# Editing a nanobody against a Legionellaceae phage envelope protein

The starting design was a 125-residue nanobody (VHH), modelled against a Legionellaceae phage envelope protein, or possibly one domain of it. All structures and changes in binding here were computed, not measured.

Target sequence: MNSKIIHECTIGALEGRVSFPETVKKLIDINIERYHADLVRLEKVFYANNGETYIERLSFADCPCLTEQFDAETINAAIRSIQHNEIDYPEFLRRIIAGGCASYVVWIDGQFASYFGRKGECHIEKFPSQK

Starting nanobody: EVQLVESGGGLVQPGGSLRLSCAASGVTLRIVTAGWFRQAPGKGREFVATHSDLDDDVRTNYADSVKGRFTISRDNAGNSVYLQMNSLRAEDTAVYYCLFNTGDDDNWLAGETYWGQGTQVTVSS

Modelled complex:
Amino acid sequence: MNSKIIHECTIGALEGRVSFPETVKKLIDINIERYHADLVRLEKVFYANNGETYIERLSFADCPCLTEQFDAETINAAIRSIQHNEIDYPEFLRRIIAGGCASYVVWIDGQFASYFGRKGECHIEKFPSQK
Amino acid sequence: EVQLVESGGGLVQPGGSLRLSCAASGVTLRIVTAGWFRQAPGKGREFVATHSDLDDDVRTNYADSVKGRFTISRDNAGNSVYLQMNSLRAEDTAVYYCLFNTGDDDNWLAGETYWGQGTQVTVSS
């Protein structure tokens, strides 16, 4: 497991230096098939295709309280905003947590992300199509 | 080597105007997003304005604090971005950073983010 690259992606994203496409590209290059973000514990767990795992801590200012209601419209709006560079990754996290997102999974091999609420609600976001 | 050159900052009186410019060189992919962020002393970096053309979804967006006073624009080639700042206020005092996010319509994974070095804007009597 190349933990240096994983760490650089996590810190770079939190500091606004590394985008989601850049992160996915680098994780593909080191055979990461998926990662799980737990927004209650504030951590990510990365899974390599050979079964190895690596845990990365998320740390950012002004983390809001997780709401009980799952608001998929809020989560979708946050996704659109970070895709258009209107917010950074910490602000994206603040917005989806405030929208009731308790966790999400980025399925790199499956090419989509799943956003989960506290009662098992789910919002699916497919990766952009290639032209 | 990608280089971003910001210009147009300076000292201006309240109510005055400035026009910031940022030009990219050495970029081999399309610039899909161009924008401006700012940072006042002792504060975090704050969103100001963006223009993006991502997957035919063209968006122009402004922070609430600057709406109606600031206008973002890009040249036809998309390698330069401008911020017209009118009706400037003391709270607009900050270092302004341009941002370019690149993309490739054939490979969404090829994109990278570039930041300028910053240009100082000071609004003072």
């Amino acid at each position: 497991m190349n933990s240096k690259i994983i760490h650089e992606c996590t810190i770079g994203a939190l500091e606004g230096r590394v985008s989601f496409p850049e992160t996915v590209k680098k994780l593909i290059d080191i055979n990461i098939e998926r990662y799980h973000a737990d927004l209650v514990r504030l951590e990510k767990v990365f899974y390599a295709n050979n079964g190895e795992t690596y845990i990365e801590r998320l740390s950012f200012a002004d983390c809001p309280c997780l709401t009980e209601q799952f608001d998929a419209e809020t989560i979708n709006a946050a996704i659109r905003s970070i895709q258009h560079n209107e917010i950074d990754y910490p602000e994206f996290l603040r917005r989806i947590i405030a929208g009731g997102c308790a966790s999400y999974v980025v399925w790199i091999d499956g090419q989509f992300a799943s956003y989960f609420g506290r009662k098992g609600e789910c919002h699916i976001e497919k990766f952009p199509s290639q032209k | 080597e990608v280089q971003l050159v910001e210009s147009g900052g300076g000292l201006v009186q309240p109510g005055g105007s400035l026009r910031l410019s940022c030009a990219a060189s050495g970029v081999t992919l399309r610039i899909v997003t161009a924008g401006w962020f700012r940072q006042a002393p002792g504060k975090g970096r704050e969103f100001v304005a963006t223009h993006s053309d991502l997957d035919d979804d063209v968006r122009t967006n402004y922070a609430d604090s600057v709406k109606g006073r600031f206008t973002i624009s890009r040249d036809n080639a998309g390698n330069s971005v401008y911020l017209q700042m009118n009706s400037l206020r003391a709270e607009d005092t900050a270092v302004y950073y341009c941002l370019f996010n690149t993309g490739d319509d054939d490979n969404w994974l090829a994109g990278e983010t570039y930041w300028g070095q910053g240009t100082q804007v000071t609004v003072s009597s």

Numbering runs sequentially along each chain, not by an antibody scheme. The nanobody's CDR1, CDR2 and neighboring residues gathered around the target's Q83, H84, N85 and E86, where a helix runs into a loop. In CDR3, W108 and L109 covered a hydrophobic patch including the target's P21 and V24.

Each variant was compared with the parent sequence, the best design up to that point. Edits always refer to the nanobody.

## 1. T33S

T33 in CDR1 rested against the target's N85 and hydrogen-bonded to it. The predicted effect of serine was neutral. It kept the hydrogen bond but lost the close fit, while the nanobody's T50 gained contact with target E86, perhaps compensating.

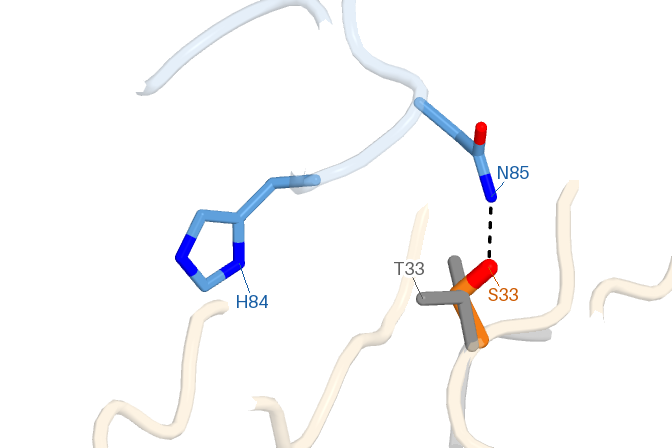
T33S beside target H84 and N85, with the old side chain gray, the new one orange and target residues blue. These views use one predicted model apiece and draw its polar contacts as dashes; the description keeps to bonds found in a majority of the models.

## 2. L54I + N107T

L54 in CDR2 leaned on the target's Q83, and N107 in CDR3 grazed its Q130. The variant scored far below the parent sequence and could not be placed reliably. Both new side chains branch next to the backbone, which may have strained a loop, but neither edit was tested alone.

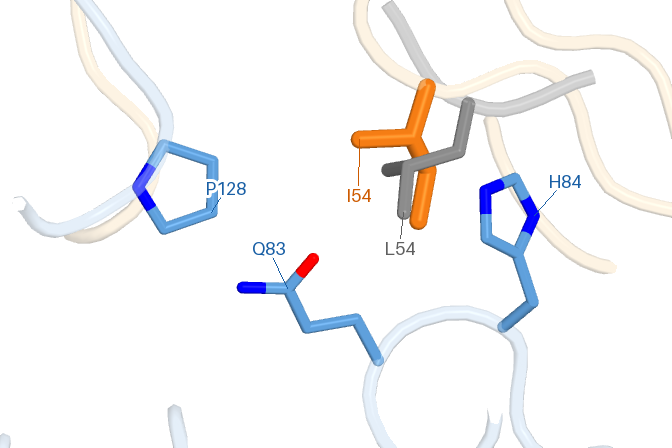
L54I with target Q83, H84 and P128.

## 3. T50P + E112D

T50 in CDR2 lay at the fringe of target residues H84 to E86, while E112 in CDR3 touched the similarly charged target E22. The predicted effect was strongly negative, leaving the binding mode uncertain. Proline may have distorted the strand, and aspartate retained the negative charge, though their effects could not be separated.

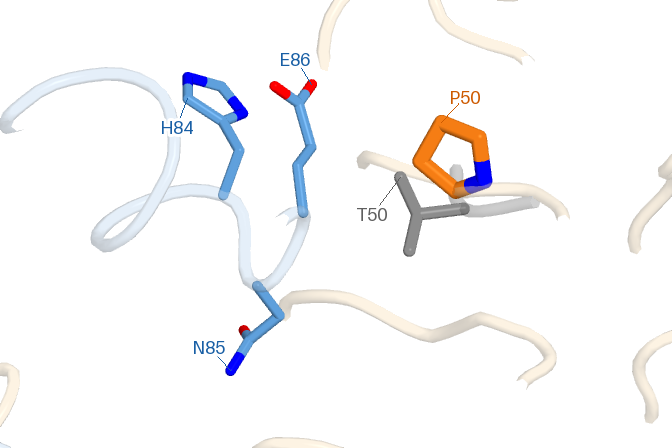
T50P, overlaid on the parent's pose, with target H84, N85 and E86.

## 4. R59G + E112H

R59 in CDR2 lay against the target's H84 and formed a salt bridge with its E86, and E112 still faced target E22. This pair underperformed badly in silico, with no dependable complex. Removing an entire side chain at 59 may have outweighed any relief of repulsion, although the histidine could also have been responsible.

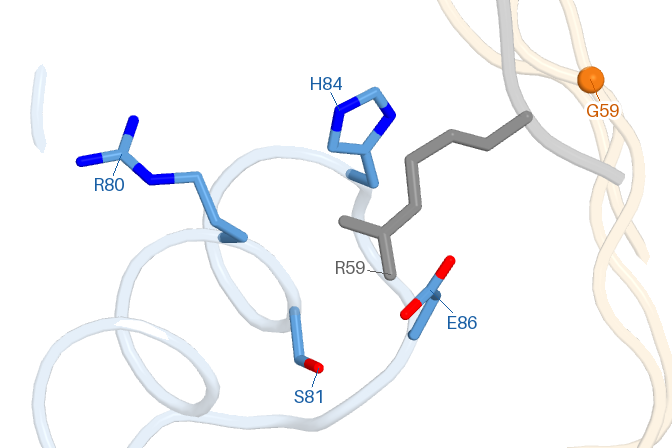
R59G, overlaid on the parent's pose, with target R80, S81, H84 and E86.

## 5. N101L

N101 in CDR3 sat against the target's N85 and shared a hydrogen bond with it. With leucine, the nanobody was expected to be a much weaker binder, and its position became uncertain. Leucine presumably gave up the polar contact without adding enough surface to make up for it.

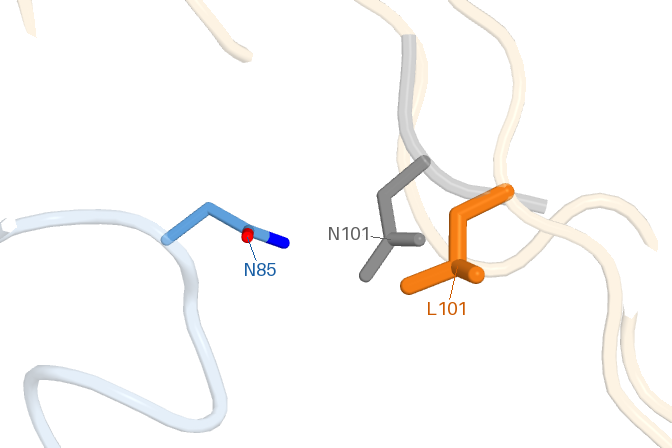
N101L beside target N85.

## 6. D105T + G111E

In CDR3, D105 touched the target's K131 and made a backbone hydrogen bond with it, while G111 skimmed target S19 and E22. The variant scored level with the parent sequence. T105 had no lasting partner, but E111 reached target P21. The nanobody's N101 let go of N85, and its S52 fitted less closely against H84. Gains and losses apparently balanced.

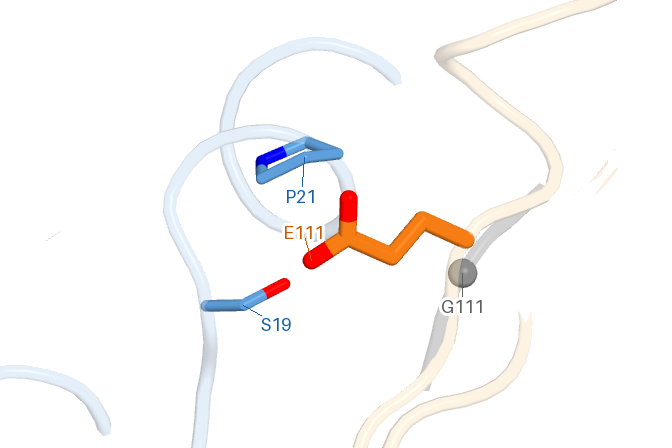
G111E with target S19 and P21.

## 7. L109Y

L109 in CDR3 nestled against the target's P21 and V24. Tyrosine had a sharply negative predicted effect, and no trustworthy arrangement emerged. Its long, rigid ring and polar tip probably fitted poorly in the hydrophobic space beside W108.

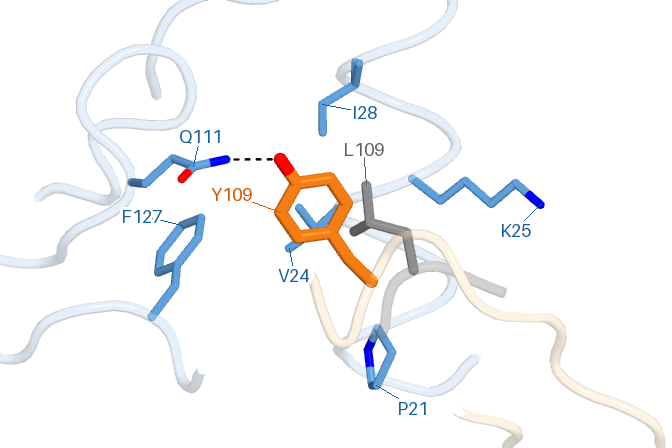
L109Y among target P21, V24, K25, I28 and F127.

## 8. T33M + R59K

These edits replaced T33, a partner of the target's N85, and R59, which contacted its H84 and E86. The variant was expected to be a far weaker binder and lacked a convincing placement. Lysine preserved the charge, so crowding by methionine was plausible, but the change from arginine could also have mattered.

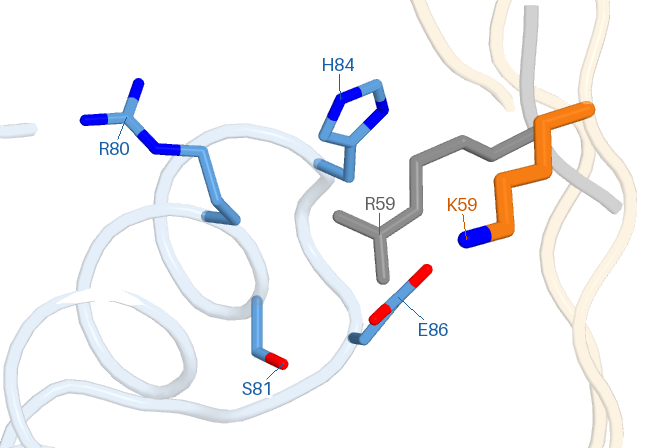
R59K, overlaid on the parent's pose, with target R80, S81, H84 and E86.

## 9. G103Y

G103 in CDR3 had no consistent contact with the target. The tyrosine variant outperformed the parent sequence in silico and replaced it. Y103 only brushed target P128, and the nanobody's N61 and T113 lost hydrogen bonds to E86 and E22, respectively. The contacts did not explain the gain, though replacing glycine may have stiffened the loop.

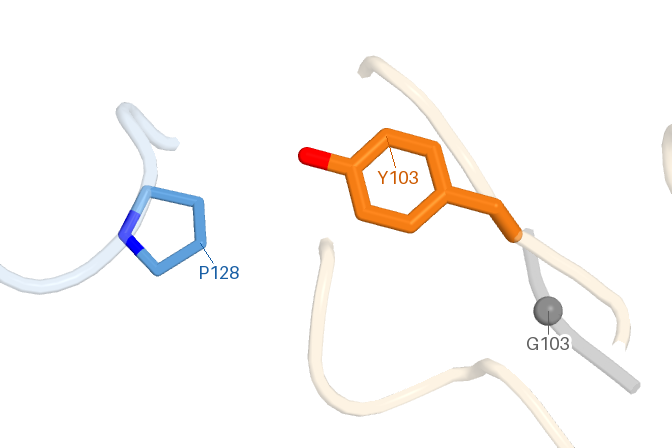
G103Y near target P128.

## 10. D105G

In the parent sequence, now carrying Y103, D105 made only glancing contact with the target's S129. The glycine variant scored far below it and had no reliable orientation. So faint a contact could hardly explain this, and added flexibility may have unsettled this particular version of CDR3.

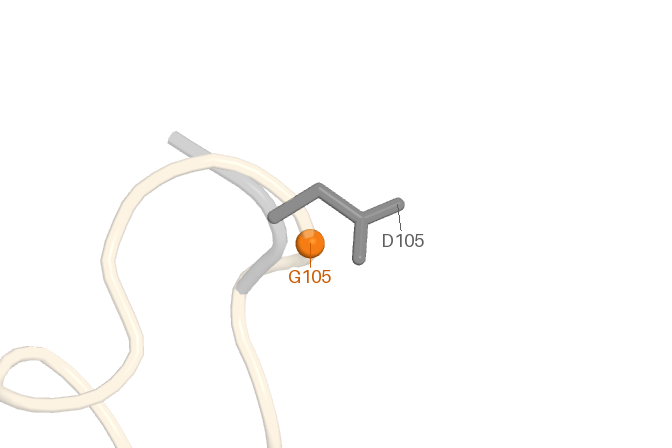
D105G, with no target residue close enough to be drawn.

## 11. T33S

T33 now rested on the target's N85 without a hydrogen bond. In this background, the predicted effect of serine was negative. S33 hydrogen-bonded to N85, but both it and the nanobody's L99 lost their close fit against that residue. Threonine's methyl group seemed to matter more here than in variant 1.

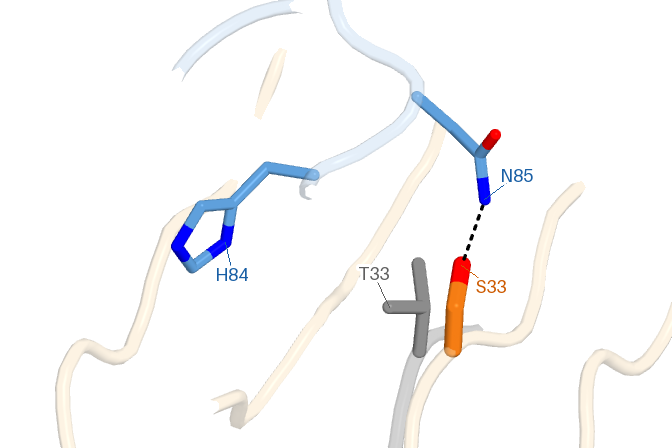
T33S with target H84 and N85.

## 12. L54E + N101W

L54 touched the target's Q83, and N101 hydrogen-bonded to its N85. The variant was expected to be a much stronger binder and became the parent sequence.

E54 lay against target H84 and hydrogen-bonded to it, while W101 spanned target P21, H84 and N85. The nanobody's T33 shifted from N85 to E86 and the H84 backbone, its S52 released H84, and framework R45 gained a backbone hydrogen bond with target E15. Tryptophan's broad ring may have bridged the two target patches as leucine could not, but the credit belonged to the pair of edits.

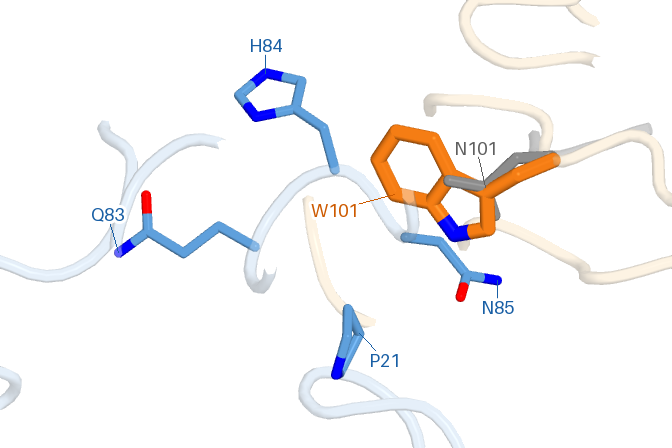
N101W with target P21, Q83, H84 and N85.

## 13. R59H

R59 lay along the target's E86 and formed a salt bridge with it. Histidine performed about equally in silico, so arginine stayed. H59 instead touched and hydrogen-bonded to target R80, while the nanobody's E54 loosened against H84. The salt bridge was apparently replaceable here when another polar contact took over.

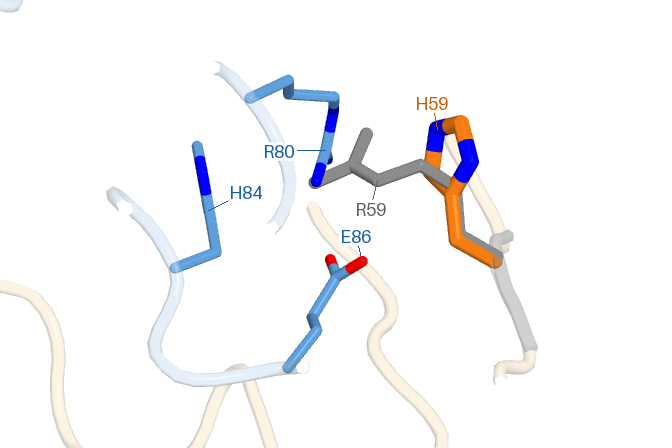
R59H with target R80, H84 and E86.

## 14. V58G + D105G

V58 in CDR2 had no persistent target partner, and D105 just reached the target's K131. The predicted effect was positive, and both edits were carried forward.

Neither glycine added a contact. Elsewhere, the nanobody's D55 formed a salt bridge with R80, its N61 hydrogen-bonded to S81, and its L99 touched N85. Its E54 lost the hydrogen bond to H84, and its L109 left P21. A more flexible CDR2 may have allowed this adjustment. D105G had fared very differently in variant 10, so its effect seemed to depend on the surrounding sequence.

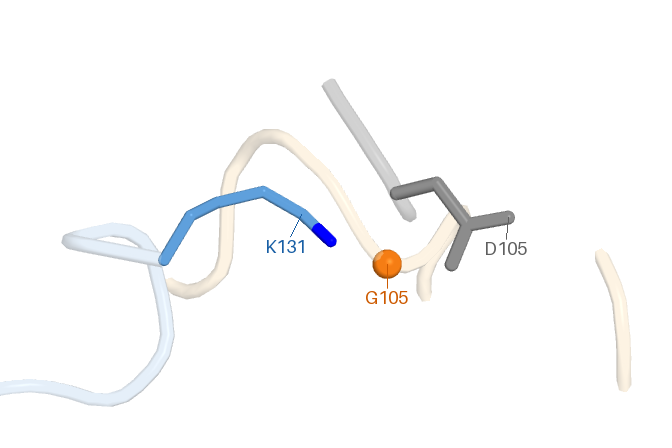
D105G near target K131.

## 15. T33M + T50R

Both threonines lay against the target's E86, with T33 hydrogen-bonding to the backbone of H84 and T50 to that of E86. The variant underperformed severely in silico and could not be positioned with confidence. Two long side chains probably crowded a site suited to short polar ones, although either alone might have been enough.

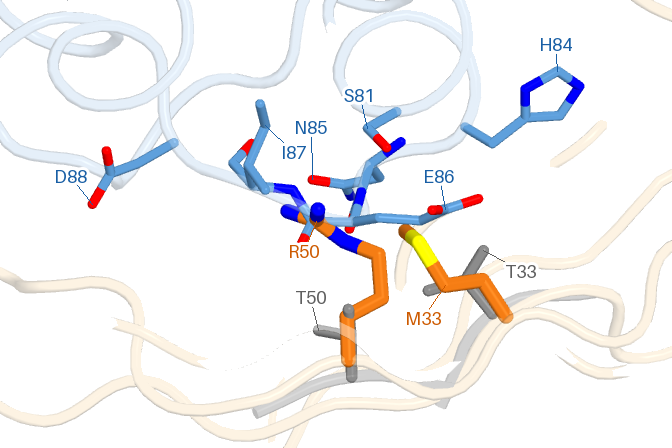
T50R + T33M, overlaid on the parent's pose, with target S81 and H84 through D88.

## 16. W101S + L109V

W101 covered the target's P21, H84 and N85, and L109 touched its V24. This variant scored far below the parent sequence, with no credible complex. Both edits shrank side chains at the interface and likely left gaps, though their shares of the loss were unknown.

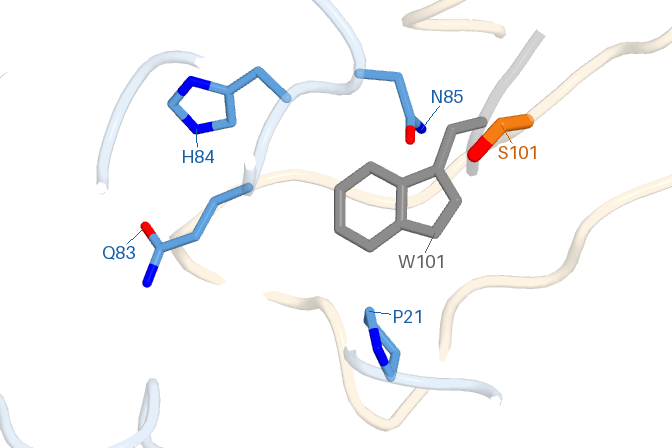
W101S with target P21, Q83, H84 and N85.

## 17. E54R

E54 now formed a salt bridge with the target's R80 and rested on its H84. Reversing the charge was expected to give a weaker binder. R54 kept contact with H84 and formed a salt bridge with target E86, but pressed against the positive R80. The nanobody's D55 lost its bridge to R80, and its R59 drew back from R80 and E86. Trading two acidic partners of R80 for a repulsive one probably cost more than the new bridge returned.

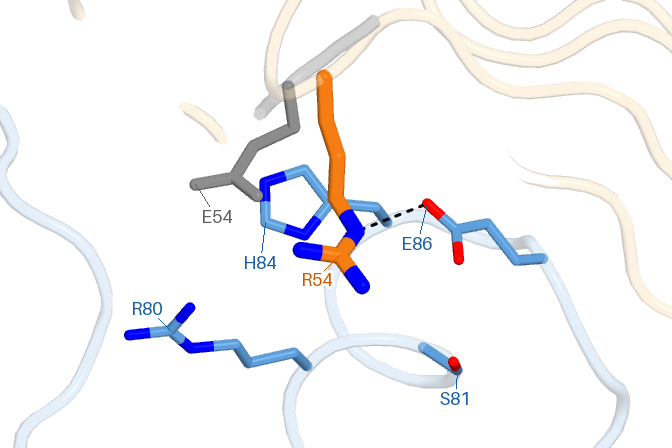
E54R with target R80, S81, H84 and E86.

## The final design

Variant 14 was the best overall, carrying L54E + V58G + N101W + G103Y + D105G. It scored far above the starting design, and its interface was predicted with confidence.

Final sequence: EVQLVESGGGLVQPGGSLRLSCAASGVTLRIVTAGWFRQAPGKGREFVATHSDEDDDGRTNYADSVKGRFTISRDNAGNSVYLQMNSLRAEDTAVYYCLFWTYDGDNWLAGETYWGQGTQVTVSS

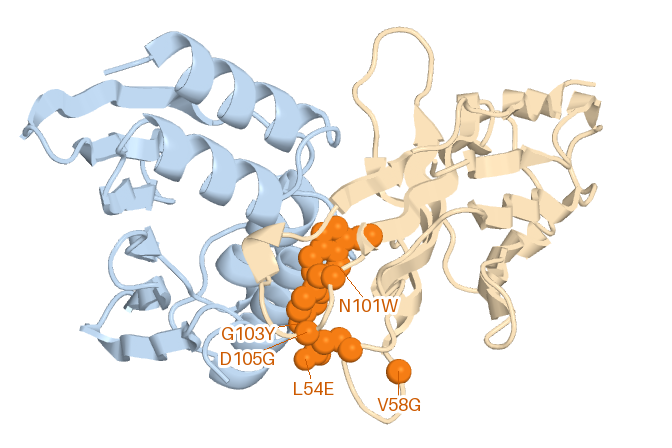
The final complex, with the target pale blue, the nanobody pale orange and side chains differing from the start as orange spheres.

## What this target wants

The predictions favored broad aromatic cover from CDR3. W101 linked the target's P21 to H84 and N85, Y103 ended up against H84, and the unedited W108 covered F20, P21, V24, Q83, F127 and P128. Beside target V24, leucine at 109 was preferred to tyrosine.

The target's H84 to E86 stretch appeared to suit short hydrogen-bonding side chains, supplied by the nanobody's T33, T50, S52 and N61. Target R80 favored acidic partners, E54 and D55, while position 59 accepted arginine or histidine. Glycines at 58 and 105 were favored as a pair, and only shown to help in a design already carrying E54 and W101.

The predictions argued against positive charge at 54 and against leucine or tyrosine at 101 and 109, respectively. Less certainly, because the edits came in pairs, they also discouraged long side chains at 33 and 50, proline at 50, and shrinking the residues at 101 and 109.